A minibinder for RPABC3

The target was RPABC3, a subunit of eukaryotic DNA-directed RNA polymerases I, II and III.

Target sequence: MVFLLEDLFDVKDIDQDGKKFDNVSRIQALSQTYGLELTIDINTEIYPMKIFDRFSMALSTNLRKDGEPDEGVYDQSGVETFADDFEYVMHGKVFKQYRKPGETEMSVFVSFGGLLMHLRGDEQQLNKLELDTKVYLLMRKN

Starting binder: MSFSYIVFLALKNEKLIIKWAKDTAKIMLKASGGEETYEELFEEVYEVFEEEYRNGDFSIVRRKQR

A model of the two together, with the target as the first chain:
Amino acid sequence: MVFLLEDLFDVKDIDQDGKKFDNVSRIQALSQTYGLELTIDINTEIYPMKIFDRFSMALSTNLRKDGEPDEGVYDQSGVETFADDFEYVMHGKVFKQYRKPGETEMSVFVSFGGLLMHLRGDEQQLNKLELDTKVYLLMRKN
Amino acid sequence: MSFSYIVFLALKNEKLIIKWAKDTAKIMLKASGGEETYEELFEEVYEVFEEEYRNGDFSIVRRKQR
Repeated sequence: MVFLLEDLFDVKDIDQDGKKFDNVSRIQALSQTYGLELTIDINTEIYPMKIFDRFSMALSTNLRKDGEPDEGVYDQSGVETFADDFEYVMHGKVFKQYRKPGETEMSVFVSFGGLLMHLRGDEQQLNKLELDTKVYLLMRKN
Repeated sequence: MSFSYIVFLALKNEKLIIKWAKDTAKIMLKASGGEETYEELFEEVYEVFEEEYRNGDFSIVRRKQR
């Protein structure tokens, strides 16, 4: 599989500490398969979200399903990409990882041009998200 | 199937870079378990966001069109 991570998430809270930035809401969600805790900034003016919404989220290093170099979300080649299966796409970079000594819980931070993603959960699911890895975030509602 | 694209630039200027970096550093401080100070985290995040700004990195929304 090309995905570094794929799961279904349930929205638990939106803008828990108040809205901080124009056009953006900070979403708290919990994944169904792996129990991952997610905090993610989404442009909710364009992609509305509600508490109890359920969404699929995937992280990938490449949008092309055949593994060839992609042209990003603006690809006009006509070749089907993973982005064609999703509703909301961002491209960003892993810039921080934390794991306390002696613990299996890990935190990973990704920036999508300033929009934050924080994943917290078991290292088994998160250790593939290595520092400086560029990733596509892919979302769709279920 | 067709898609529309909307480019969203969160890091429009230095004021916003600082604002986003302060907010992100607060979240990272909680996750760090005391290994780094807020000031250290802010400087680290500021450099990350400044680089994204220089590179023209952006958040994009892609939506299916009817």

All structures and changes in binding were computed, not measured in the laboratory.

After Y5H, the binder was predicted to roughly match the affinity of the reference, meaning the best design so far, initially the starting one. In the binder's first strand, Y5 had rested against target Y74, whereas histidine found no steady partner. That aromatic contact apparently contributed little.

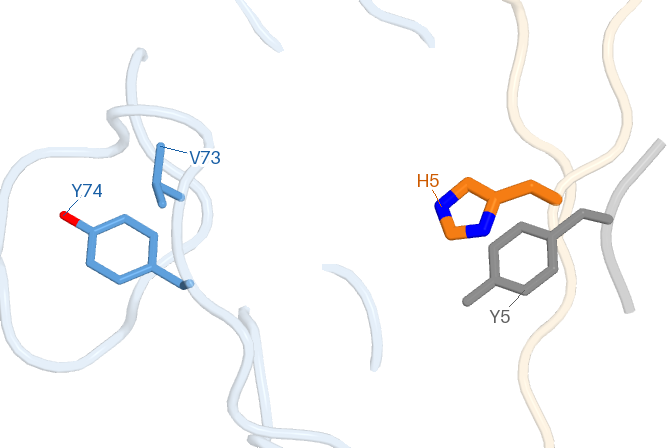
Y5H beside target V73 and Y74, with the old side chain gray, the new one orange and target residues blue. In every panel, a dashed line is a polar contact in that particular model; a bond that most other predictions lack is treated as absent in the text.

The variant with Y5L, L41W and R62P was expected to bind far less tightly than the reference. In the binder's second strand, R62 had formed a salt bridge with target D84 and a backbone hydrogen bond with target Y88. Proline, which lacks both charge and an amide hydrogen, kept neither. The pose shifted, L5 left target Y74, and W41 met target K96. Disrupted strand pairing was a plausible cause, though not an isolated one.

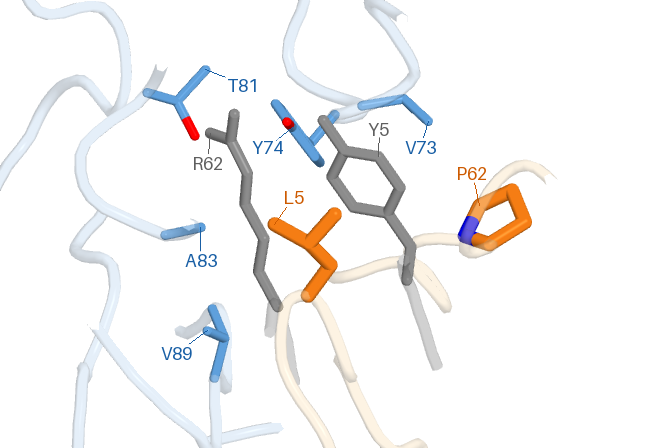
R62P and Y5L, with the binders superposed, near target Y74, A83 and V89.

With V61A, predicted binding stayed about the same. The smaller second-strand side chain lost target I46 but still reached target Y88, which seemed sufficient.

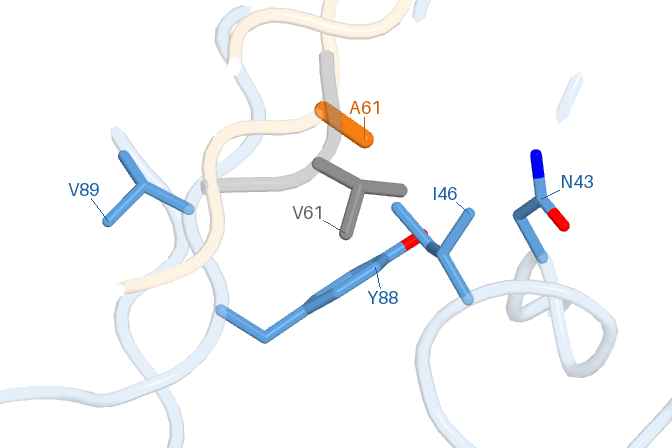
V61A near target I46 and Y88.

Once D23N, E44D and E52D were introduced, the design became a weaker binder in the prediction. On the first helix, N23 lost the salt bridge to target R26. On the second, the shortened acids kept their bonds to target K96 and S111, but D44 no longer lay against the lysine, and D52 lost hydrogen bonds to the target backbone at G113 and G114.

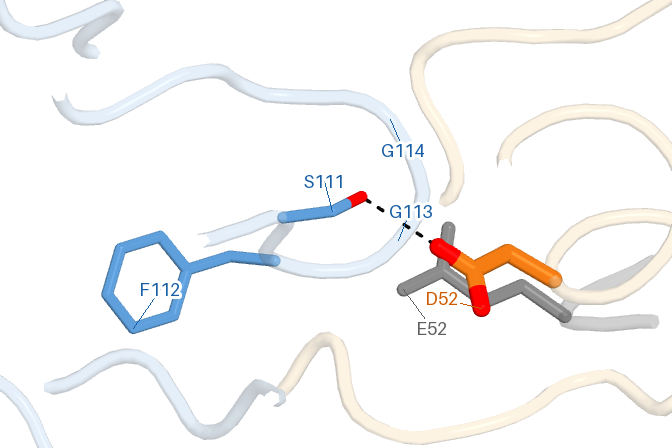
E52D near target S111, G113 and G114.

After A31T, I60D and R62E, the binder showed a computed loss in affinity. T31 added contact with target Y98, but neither new acid in the second strand held a partner, and the pose moved. Placing glutamate where arginine had paired with target D84 may have turned attraction into repulsion.

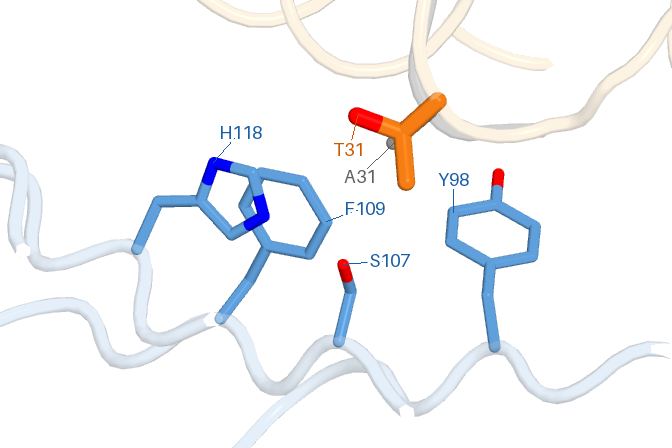
A31T near target Y98 and F109.

The variant with D23N alone was expected to bind about as well as the reference. A hydrogen bond to target R26 replaced the salt bridge, so charge here appeared dispensable. The fourth step's loss therefore more likely involved the shortened acids, alone or together with N23.

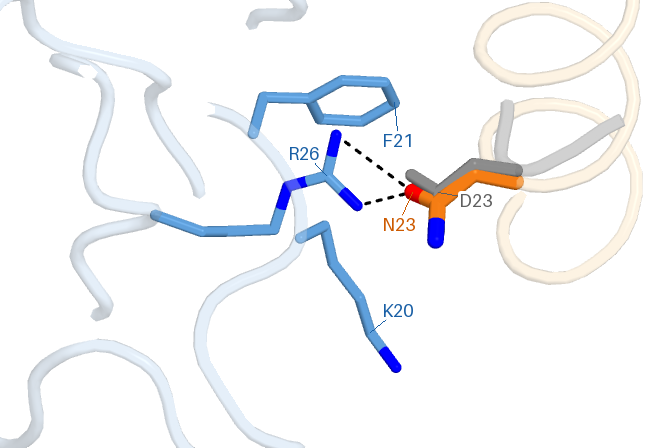
D23N near target F21 and R26.

With R63I, predicted binding improved, and this variant became the reference. Near the end of the second strand, arginine had touched target I46 and hydrogen-bonded to its backbone. Isoleucine instead settled against target Y47 and Y88. A branched hydrocarbon probably suited these aromatic rings better than a flexible, charged chain did.

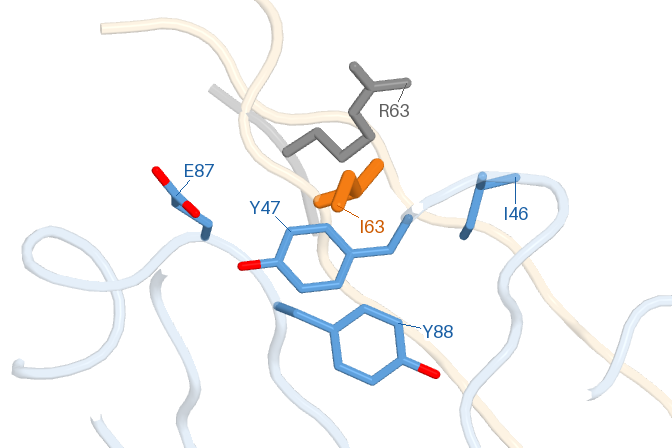
R63I among target I46, Y47 and Y88.

Once Y5L, M28L and I60E were introduced, modelled binding weakened. L28 kept methionine's partners, while E60 lost target V73. The pose changed, taking binder residue 5 from target V73 and Y74 to F21, G114 and L115, and separating binder F8 from target V24 and L115. The first strand's new contacts apparently did not repay those it surrendered.

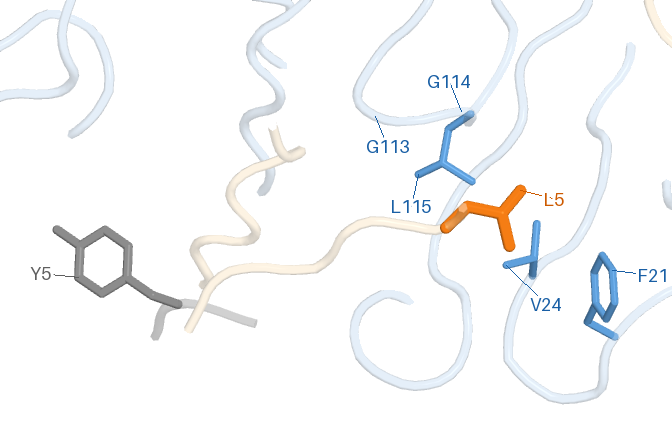
Y5L, with the binders superposed, near target F21, G114 and L115.

After D23S, I27V and S59A, the binder showed a predicted gain in affinity and became the reference. S23 exchanged salt bridges with target K20 and R26 for a hydrogen bond to the latter. One helical turn away, V27 kept target L116 and reached H118. A59 gave up a hydrogen bond to the backbone of target F112 but stayed against L115. Smaller side chains may have let the binder seat better, as its W20 also gained contact with target V24.

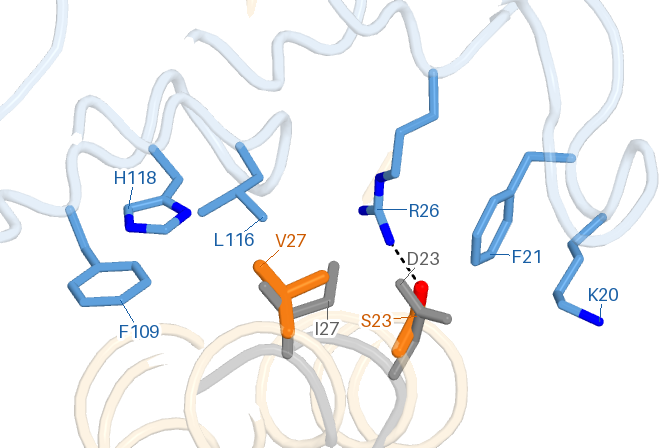
I27V and D23S near target R26, L116 and H118.

The variant with Y5F, S32M and V61I was expected to bind more tightly, and it became the reference in turn. F5 held target Y74 without needing a hydroxyl. At the end of the first helix, M32 lay along target K96 and Y98, where serine had made a backbone hydrogen bond to Y98. I61 added target N43 to its contacts with I46, Y88 and M90. Greater burial of nonpolar surface was a likely reason, though no single replacement could be credited.

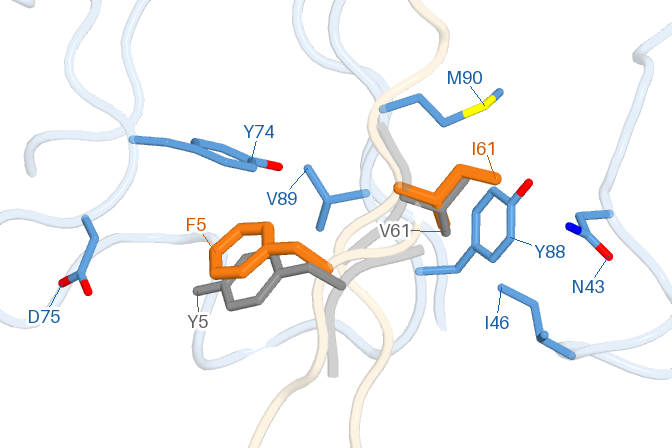
V61I and Y5F near target N43, I46, Y74 and Y88.

With T24E, F58E and A59P, predicted binding deteriorated. On the first helix, E24 kept target L116 but brought its charge close to target D41. Loop residue E58 had no stable partner, and P59 moved from target L115 to F112 and G113 as the binder repositioned. Either repulsion between the acids or proline's constraint on the strand could have been responsible.

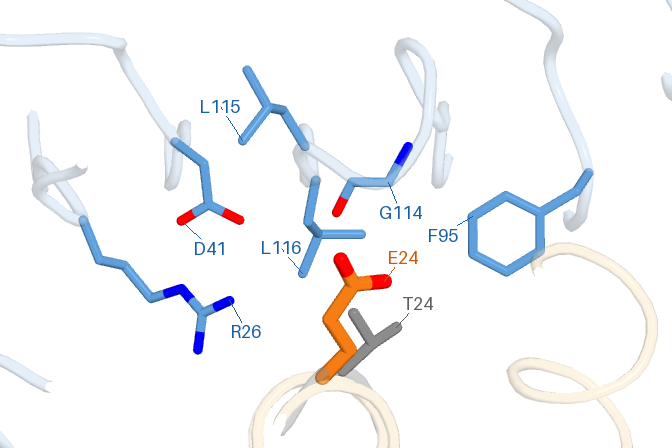
T24E near target R26, D41 and L116.

Once M28L, I60E and R62L were introduced, modelled binding was neither clearly tighter nor weaker, and the reference stood. L28 covered the same target residues, F95, K96 and F109, and binder position 60 remained peripheral. L62 lost the salt bridge to target D84 but preserved backbone pairing with target V89. Set beside the proline and glutamate variants, this suggested that the backbone bond mattered more than arginine's charge.

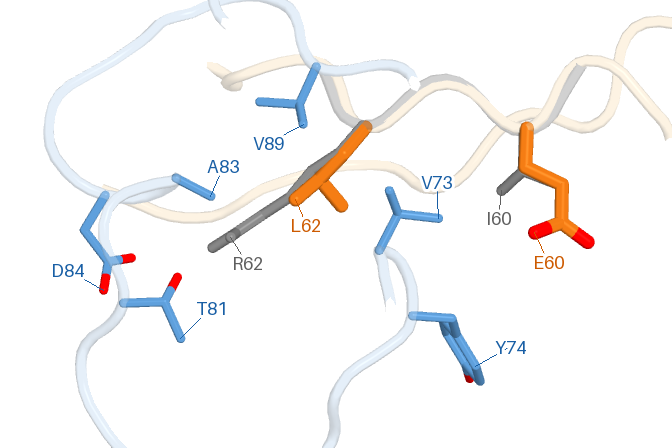
R62L and I60E near target V73, D84 and V89.

After L11H, E52T and K64F, the binder showed a large predicted loss in affinity. Loop residue L11 had covered target G113 and G114, which the more polar histidine failed to do. T52 lost the hydrogen bond to target S111, while F64 kept only its backbone bond to target E87. Glycines leave the backbone accessible to close packing, so uncovering them may have been costly.

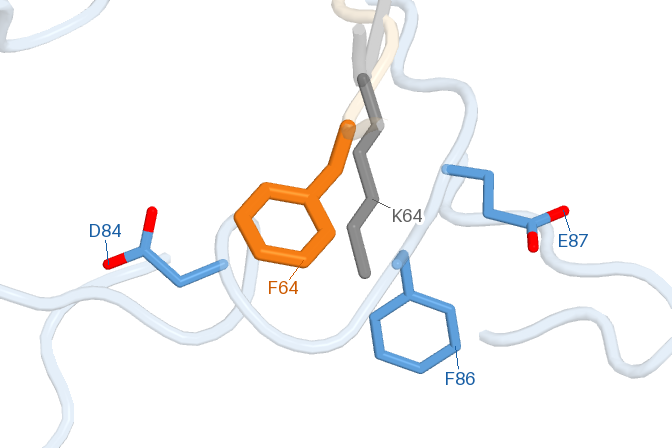
K64F near target D84, F86 and E87.

The variant with W20V, S23D and A31Q was expected to bind far less tightly. On the first helix, W20 had spanned target F21, V24 and L115, but valine reached only F21. D23 regained a salt bridge to target R26, and Q31 hydrogen-bonded to target R120. These polar gains apparently could not offset a vacated hydrophobic patch, although W20V was not tested alone.

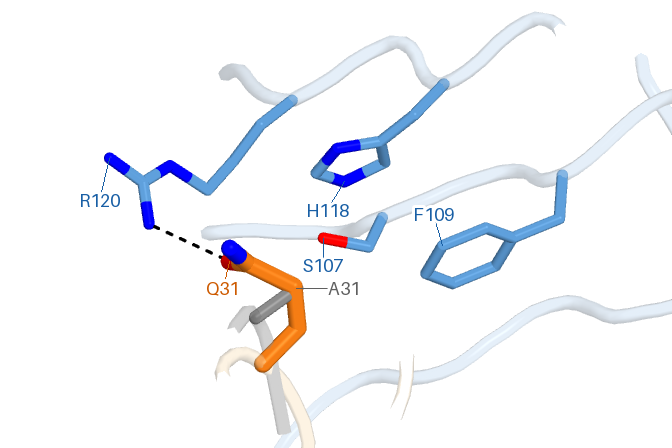
A31Q near target F109, H118 and R120.

With A31K, E35D and I61L, computed binding deteriorated sharply. K31 kept target F109 and added a salt bridge to target E37, and D35 stayed against target Y98, adding a hydrogen bond. L61 lost target N43 and I46, and binder I63 lost target Y47. Since alanine at 61 had earlier shed I46 harmlessly, that loss alone was a poor explanation. Leucine's shape or lysine's bulk may have contributed.

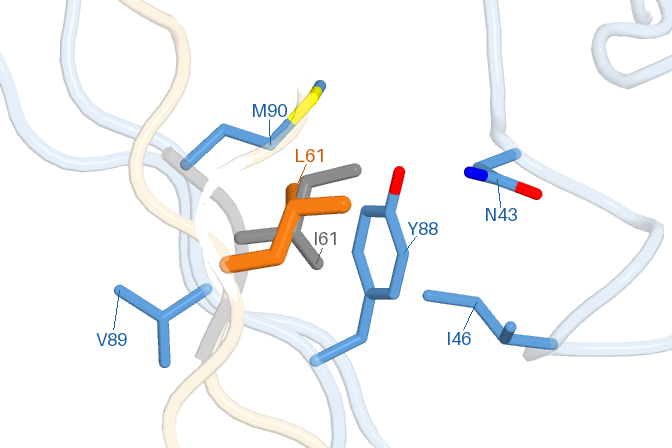
I61L near target N43, I46, Y88 and M90.

Once D57E, I63N and K64R were introduced, the design became a weaker binder in the prediction. Binder residue 57 still only grazed target G113, and R64 added a hydrogen bond to the backbone of target D84. N63 bonded to the backbone of target I46, as arginine once had, and abandoned Y47 and Y88. This again pointed to a preference for nonpolar packing there.

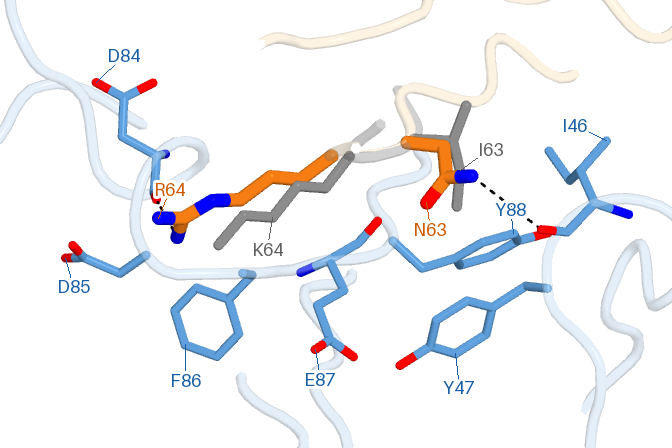
K64R and I63N near target I46, Y47, D84 and Y88.

After E36I, F49Y and E52L, predicted affinity was about level with the reference, which was retained. I36 lost a salt bridge to target K96, Y49 stayed against target G114, and L52 could not hydrogen-bond to target S111. Neither polar link seemed essential, so lost hydrogen bonds at binder position 52 could not by themselves explain the earlier outcomes.

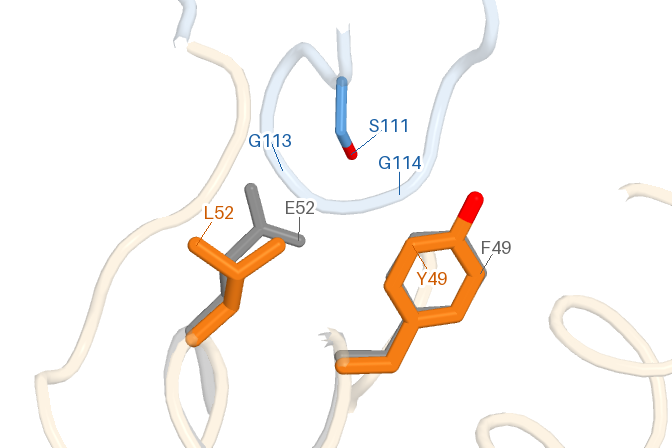
F49Y and E52L near target S111, G113 and G114.

The best design overall came from the tenth step. It carried Y5F, D23S, I27V, S32M, S59A, V61I and R63I, and was predicted, with a confidently modelled interface, to bind far better than the starting binder.

Final binder: MSFSFIVFLALKNEKLIIKWAKSTAKVMLKAMGGEETYEELFEEVYEVFEEEYRNGDFAIIRIKQR

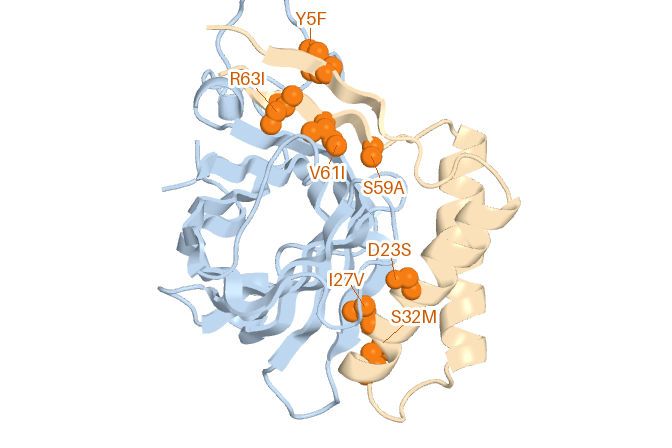
The final complex, with the target pale blue, the binder pale orange and side chains that differ from the start as orange spheres.

The predictions favored a binder whose second strand paired through residues 62 and 64 with the backbone of target V89 and E87, while presenting branched nonpolar side chains at 61 and 63 to target I46, Y47, Y88 and M90. Isoleucine at 63 had the clearest support. On evidence from grouped replacements, they also favored binder F8 and W20 against target V24 and L115, leucine at 11 over the target's glycines, small residues at 23, 27, 31 and 59, and nonpolar chains at 28 and 32 along the target surface formed by F95, K96, Y98 and F109.

Salt bridges from binder positions 23, 36 and 62 appeared optional. The changes to avoid, each seen only in combination, were proline in the second strand, acids near target D41 or D84, leucine at 5 or 61, a small residue at 20, larger ones at 31, and histidine at 11 or asparagine at 63.